# Recognition of the chaperone SecB by a minibinder

The target was the bacterial protein-export chaperone SecB.

Target sequence: MTSKNNKNTAKKDNKEIRVRISKIYETSFFIDLPLLKSDDIETSRANFEVEVGFNLPDNVEGNTFEIKTVVRYHHLPKHDGEDQAINSIRKKVLELSTSNLFEFDDLKEYFSFEEGGLEDKFDVLPILLNVSIGSLRGYLVAKTIGTCLSDYPLPLINIEAFLKSTIDKNKKEEDTSSSTTD

Starting binder: MEKVREVEKEDNGNQRLIVLKDKEGRYTIFEILEKTKKTIMIRIRKENLTKEEMEEYIKQFLQ

Predicted complex (target, then binder):
């Protein structure tokens, strides 16, 4: 009988992760209020396309792990199911970026920065990404109050499935400057 | 979620989709816009699709 440990049914031992959130803050914000209030959006059945991005550390000095996030909303002038002409112009209506700083007692206990990328020894990265997406979502809610975008919250993103299914072909075939300048 | 398919279209811009299935059998389709060692950018194309809806989307994507 595991009565003392059933407070988190899928929980790993919390002694395995020695990290805290040290800072979460907005780094940039853009919103095109004239476009959002235009007749094209007000009178059409608005259709928005969402892009989400993450920036992970490529090298770490000390024990601070920074995750940067960004979200972009673009307006698509046509509703789904209609002929989406190839010349439809997506217009950016919002961009929001945050930085999330996580402080470890000993970061190298959890992550290795090998030449093949970041190694996450104890599945800590999904936790940090979920925190970072949650803060991004919260900022987004606050920044869109009073606009039509308040009806279009950040969609759910399954971080763990995304990380496991992320193909690495771009790493093998792309000459990215980030791989040579870390 | 688990990855059930990767789809690539080598048209005018090397478009790449990843299809994920959750444990309830619903599908989410992502487009990878950028992937490097330190930068990941995705576009959310569809969420919460049935298998039939997912197959139709991929079929139209490949046309």
């Amino acid at each position: 009988m595991t009565s003392k440990n059933n407070k988190n049914t899928a929980k790993k031992d919390n002694k395995e992760i020695r990290v805290r959130i040290s800072k979460i803050y907005e780094t940039s914000f853009f919103i095109d209020l004239p476009l959002l209030k235009s007749d094209d959006i007000e009178t059409s059945r608005a259709n928005f396309e969402v892009e989400v991005g993450f920036n992970l550390p490529d090298n770490v000095e000390g024990n601070t792990f920074e995750i940067k996030t960004v979200v972009r909303y673009h307006h698509l002038p046509k509703h789904d199911g209609e002929d989406q002409a190839i010349n439809s112009i997506r217009k950016k209506v919002l961009e929001l970026s945050t930085s999330n700083l996580f402080e470890f007692d000993d970061l190298k206990e959890y992550f290795s920065f090998e030449e093949g990328g970041l190694e996450d020894k104890f599945d800590v990265l999904p936790i940090l990404l979920n925190v970072s997406i949650g803060s991004l979502r919260g900022y987004l809610v606050a920044k869109t109050i009073g606009t039509c975008l308040s009806d279009y919250p950040l969609p759910l993103i399954n971080i763990e499935a995304f990380l496991k299914s992320t193909i690495d072909k771009n790493k093998k075939e792309e000459d990215t400057s980030s791989s040579t300048t870390d | 979620m688990e990855k059930v398919r990767e789809v690539e279209k080598e048209d005018n811009g090397n478009q790449r989709l990843i299809v994920l299935k959750d444990k309830e059998g619903r599908y989410t389709i992502f487009e990878i816009l950028e992937k490097t060692k330190k930068t990941i950018m995705i576009r959310i194309r569809k969420e919460n699709l049935t298998k039939e809806e997912m197959e139709e989307y991929i079929k139209q994507f490949l046309q």

Every structure and outcome here was computed, with variants judged by a score of the predicted interface and never by experiment.

## The target's strand edge and neighboring residues

Mutating the binder's leucine 33 to asparagine was predicted to be strongly deleterious. Leu33, on strand 3, had packed against the target's Glu51, whereas the variant could not be placed on SecB with confidence. A short, polar amide may have been a poor substitute for that nonpolar surface, though no reliable structure was available to confirm this.

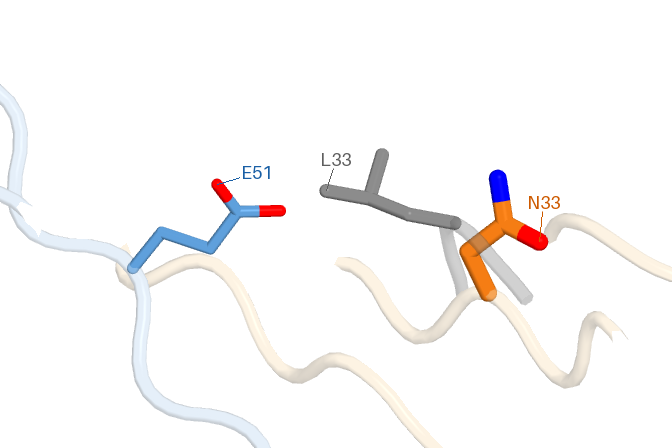
Leucine 33 to asparagine beside the target's Glu51, with the old side chain gray, the new one orange and target residues blue. The close-ups each come from a single predicted structure, whose polar contacts are dashed; only those that persist from model to model count as bonds in the text.

A variant combining glutamate 8 to isoleucine with leucine 20 to glutamine ranked better and became the running best. Position 8, on strand 1, only grazed the target before and after. On strand 2, Leu20 had brushed the target's Ala161, while Gln20 packed against its Asn158 and hydrogen-bonded to that residue's backbone, which leucine's side chain cannot do. This bond was a plausible contributor, but neither mutation was tested alone.

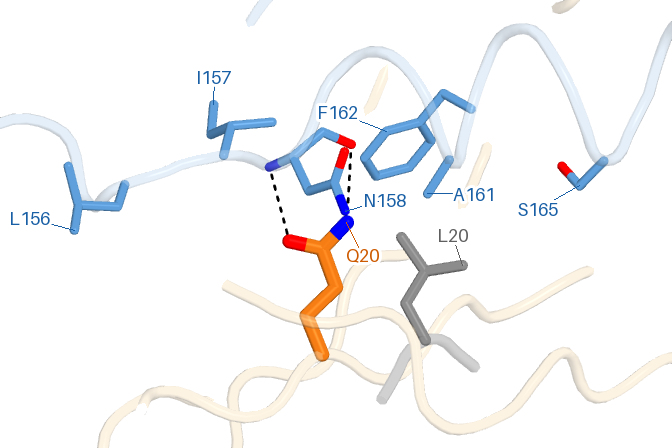
Leucine 20 to glutamine, with target residues including Asn158 and Ala161.

Predicted affinity was lower with isoleucine 44 to arginine plus glutamate 47 to isoleucine, both on strand 4. Arg44 kept the backbone bond to the target's Val50 and the packing on Val50 and Pro155, but brought a charge to these nonpolar partners. Ile47 lost glutamate's salt bridge to the target's Arg45 and its contact with Pro155. Either change could have been costly.

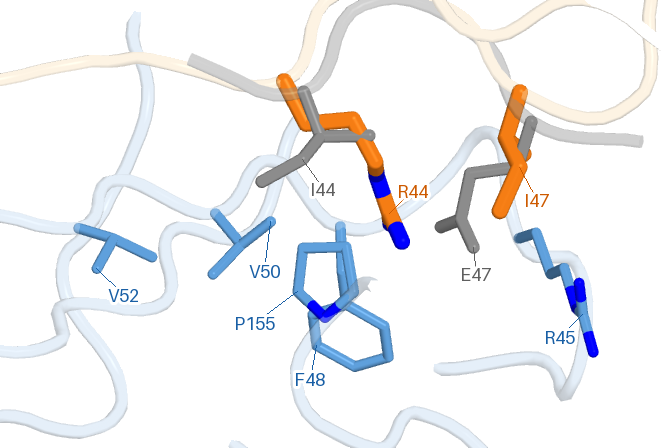
Isoleucine 44 to arginine and glutamate 47 to isoleucine, near the target's Arg45, Val50 and Pro155.

Aspartate 11 to isoleucine with methionine 41 to phenylalanine was predicted to be neutral, and the running best stood. Position 11, in a loop, made no lasting target contact in either form. On strand 4, Phe41 retained methionine's packing on the target's Val52 and Gly53 and also reached Glu51 and Arg72. The ring fitted, but broader contact brought no net gain.

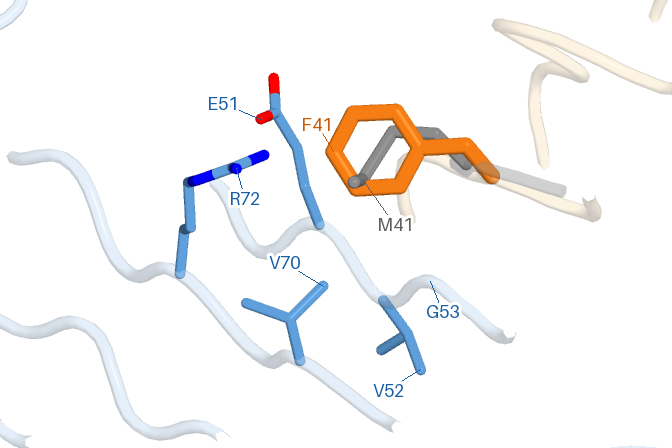
Methionine 41 to phenylalanine against the target's Glu51, Val52, Gly53 and Arg72.

## Along the target's helix

Changing glutamate 6 to glutamine left the ranking essentially unchanged, so it was not kept. Both side chains only skimmed the target's Ser165 from strand 1, suggesting that the charge mattered little in this pose.

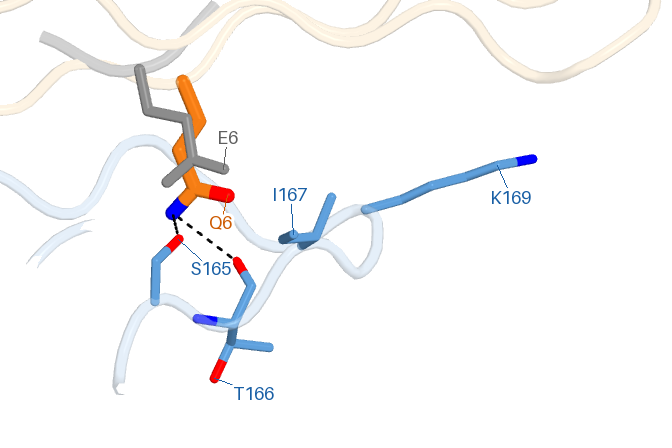
Glutamate 6 to glutamine near the target's Ser165 and Thr166.

The variant with lysine 35 to glutamate and arginine 45 to glutamine was expected to be a weaker binder. Lys35, on strand 3, had packed on the target's Thr166, which Glu35 hardly reached. On strand 4, the uncharged Gln45 gave up arginine's salt bridge to the target's Glu49. The binder also shifted, losing contacts with the target's Asn158, Ala161 and Phe162, so the cost could not be pinned on one site.

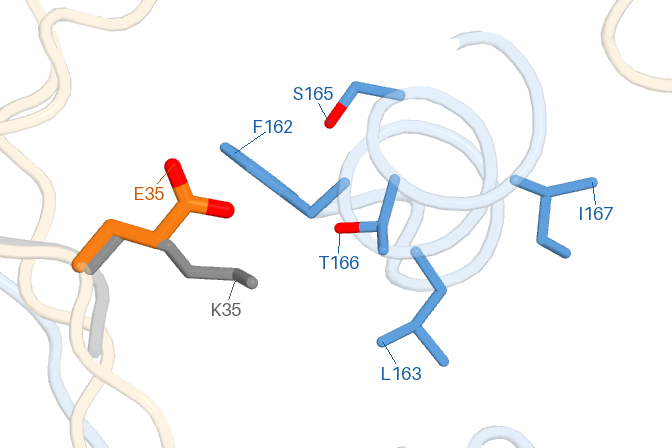
Lysine 35 to glutamate, with the target's Phe162, Ser165 and Thr166.

Arginine 16 to histidine together with phenylalanine 30 to tyrosine ranked level with the running best and was set aside. Position 16, on strand 2, stayed at the fringe of the interface. On strand 3, Tyr30 kept phenylalanine's contact with the target's Phe162 but exchanged packing on Ile157 for a hydrogen bond to the Leu156 backbone. In a shifted pose, the new bond may simply have offset the lost packing.

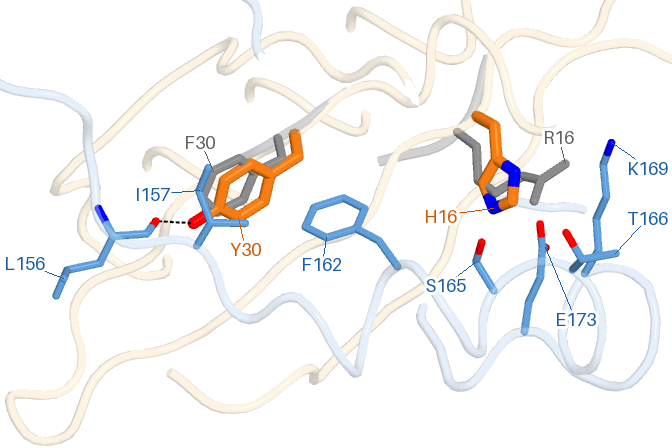
Phenylalanine 30 to tyrosine and arginine 16 to histidine, with the target's Leu156, Ile157, Phe162 and Ser165.

Predicted affinity also held steady for lysine 35 to asparagine with isoleucine 40 to valine, and neither was retained. As the pose shifted, Asn35 traded packing on the target's Thr166 for a hydrogen bond to its Phe162 backbone. Val40, on strand 4, preserved the backbone pairing and packing with the target's Phe54 but, being shorter, no longer reached Leu163.

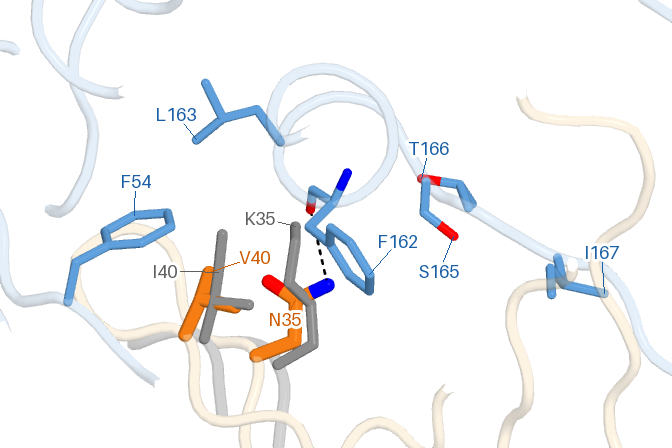
Isoleucine 40 to valine and lysine 35 to asparagine, with the target's Phe54, Phe162, Leu163 and Thr166.

Isoleucine 42 to leucine was predicted to be neutral, leaving the running best in place. This strand 4 residue still paired with the target's Val52 backbone and packed on Val52 and Phe162, although it lost touch with Ile157. Hydrophobic bulk apparently mattered more than the exact branching.

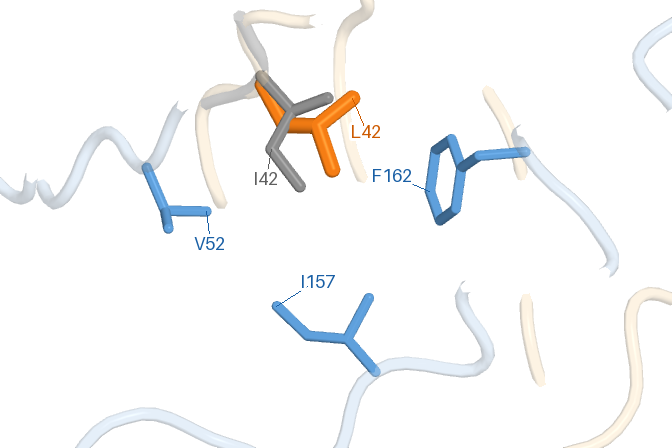
Isoleucine 42 to leucine among the target's Val52, Ile157 and Phe162.

## The binder's first strand and the loop beyond the helix

Replacing lysine 3 with phenylalanine was superior by the score, and this variant became the running best. Both residues packed on the target's Ala161, but a nonpolar ring probably suited that small hydrophobic side chain better than a flexible, charged lysine. Contacts also formed farther along the target: the binder's Glu6 packed on Ser165, its Arg16 made a salt bridge to Asp168, and its Lys35 bonded to the Phe162 backbone.

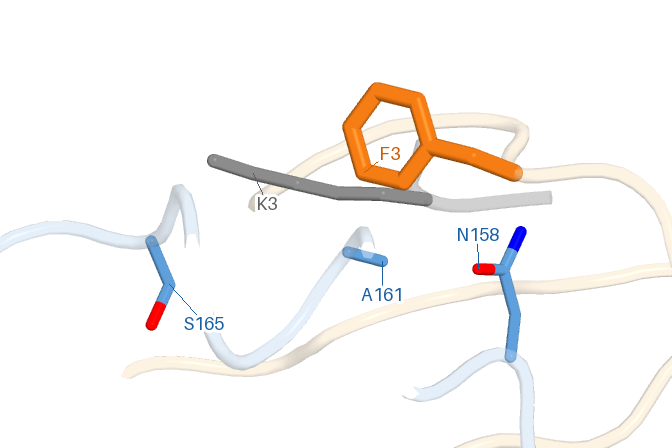
Lysine 3 to phenylalanine beside the target's Asn158, Ala161 and Ser165.

Glutamate 6 to aspartate combined with lysine 35 to glutamate ranked far worse. In the running best, Glu6 hydrogen-bonded to the target's Thr166, while Lys35 bonded to backbone at its Phe162, Leu163, Ser165 and Asp168. The shorter Asp6 only grazed Ser165, and Glu35 engaged just Thr166. The pose shifted, and the binder's Arg16 lost its salt bridge. Exposed carbonyls at a helix end favor a positive hydrogen-bond donor, which could explain why both variants containing Glu35 fared poorly, though each carried another mutation.

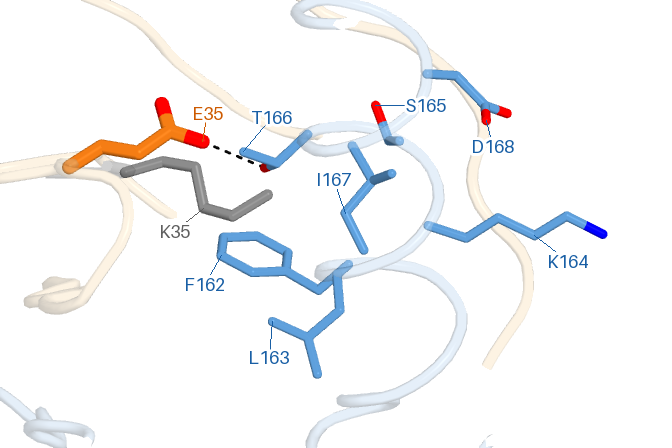
Lysine 35 to glutamate, with the target's Phe162 through Asp168.

The score hardly moved for isoleucine 8 to methionine plus asparagine 12 to serine, and the pair was dropped. Ile8 and the loop residue Asn12 had only brushed the target's Thr166 and Lys169, respectively, and neither replacement made a persistent contact. Both positions seemed peripheral.

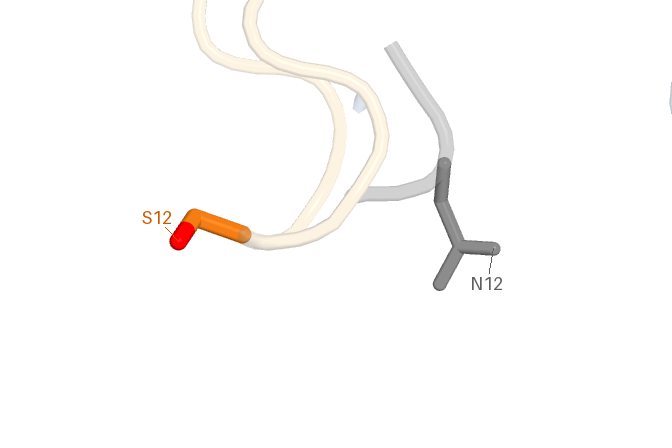
Asparagine 12 to serine, with the old binder overlaid on the new pose and no target residue near enough to draw.

Phenylalanine 3 to isoleucine was predicted to be deleterious. Ile3 still packed on the target's Ala161, but the binder's Arg16 lost its links to the Thr166 backbone and Asp168, and its Lys35 lost a bond to the Ser165 backbone. Hydrophobicity alone therefore seemed insufficient. A flat ring may have seated the binder better, although the local contact did not explain the difference.

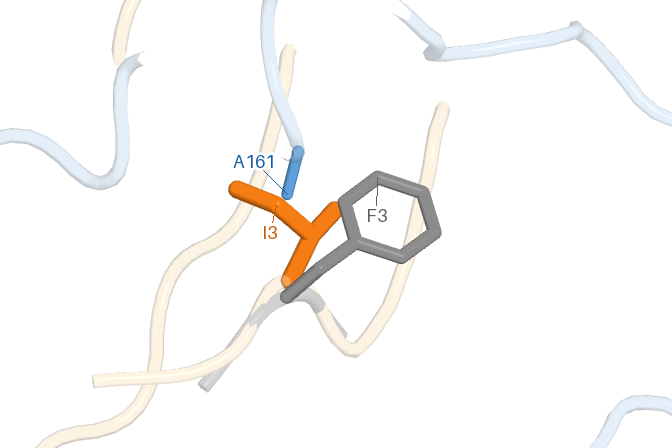
Phenylalanine 3 to isoleucine at the target's Ala161, with the old binder overlaid on the new pose.

## Charged side chains around the interface

Arginine 16 to glutamate with phenylalanine 30 to tyrosine was inferior by the score. Arg16 had bonded to the target's Thr166 and formed a salt bridge with its Asp168; Glu16, sharing aspartate's charge, did neither. Tyr30 again bonded to the target's Leu156 backbone, giving up packing on Pro155 and Ile157. Since tyrosine had been tolerated earlier, the charge reversal was the likelier cause, though the partner mutation and background differed.

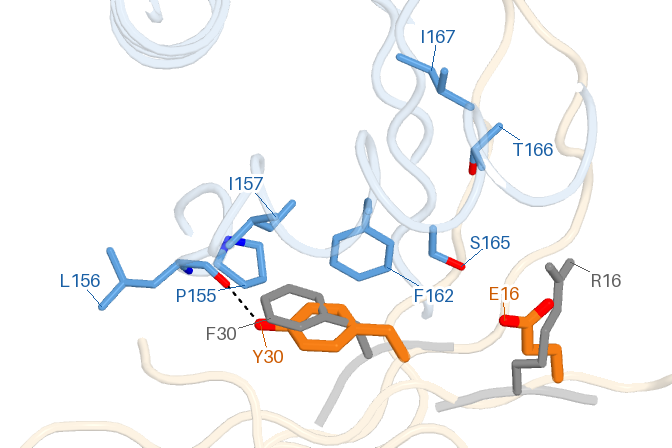
Phenylalanine 30 to tyrosine and arginine 16 to glutamate, with the target's Pro155, Leu156, Ile157, Phe162 and Thr166.

A weaker binder was also expected from glutamate 6 to tyrosine plus arginine 43 to lysine. Tyr6 packed on the target's Ser165, Thr166 and Ile167 but lacked glutamate's hydrogen bonds to Thr166. On strand 4, Arg43 had bridged the target's Glu49 and Glu51, whereas lysine, with its smaller charged group, bridged only Glu49. The binder's Arg16 also lost its salt bridge, and any of these losses could have contributed.

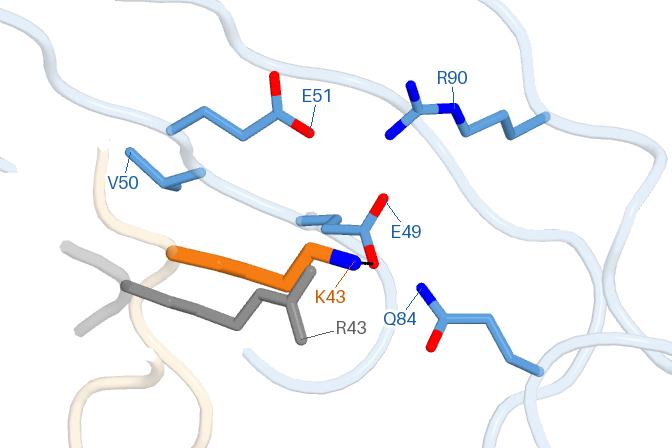
Arginine 43 to lysine near the target's Glu49, Glu51 and Arg90.

Phenylalanine 3 to tyrosine with lysine 37 to arginine ranked about the same as the running best and was not adopted. Tyr3 still packed on the target's Ala161, consistent with a preference for an aromatic ring. In a binder loop, Arg37 kept lysine's contacts with the target's Gly116 and Gly117 but lost that with Ile167.

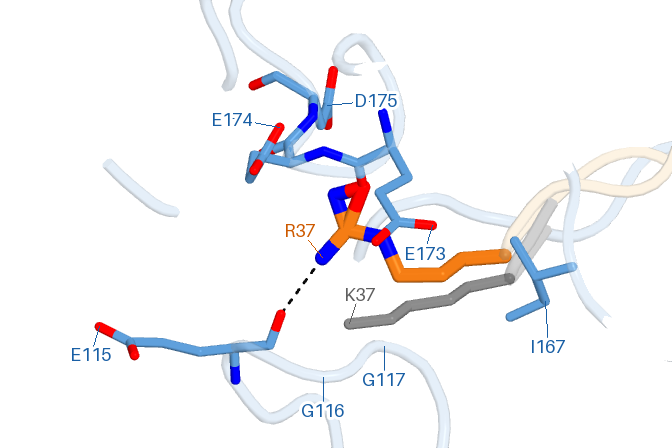
Lysine 37 to arginine, with the target's Gly116, Gly117 and Ile167.

## The preferences of the SecB surface

The best design overall carried lysine 3 to phenylalanine, glutamate 8 to isoleucine and leucine 20 to glutamine. It ranked far above the starting binder, and its interface was predicted with confidence.

Best design: MEFVREVIKEDNGNQRLIVQKDKEGRYTIFEILEKTKKTIMIRIRKENLTKEEMEEYIKQFLQ

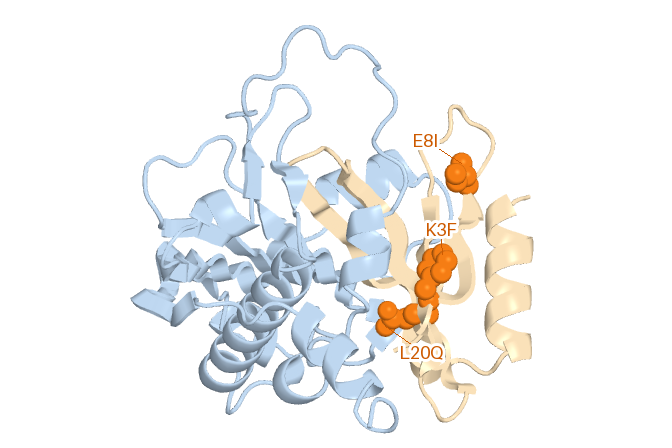
The whole final complex, with the target pale blue, the binder pale orange and side chains that differ from the start as orange spheres.

The predictions favored a binder that paired its backbone at positions 38, 40, 42 and 44 with the target's Leu56, Phe54, Val52 and Val50. Nonpolar side chains at binder positions 30, 40, 42 and 44 covered the patch around the target's Pro155 and Phe162, with some latitude in shape at 40 and 42. Binder position 33 favored leucine against the target's Glu51, and position 3 an aromatic ring against Ala161.

Around this core, the favored design placed Gln20 by the target's Leu156 and Asn158 backbone, Glu6 and Arg16 by its Thr166 and Asp168, and Lys35 at the end of its helix. The binder's Arg43 and Arg45 met the target's glutamates, and its Glu47 met the target's Arg45. These polar preferences were less certain because they came from paired mutations.

The predictions argued most directly against asparagine at binder position 33 and isoleucine at 3. More tentatively, they disfavored negative charge at 16 or 35, positive charge at 44, and removal of the salt bridges along strand 4.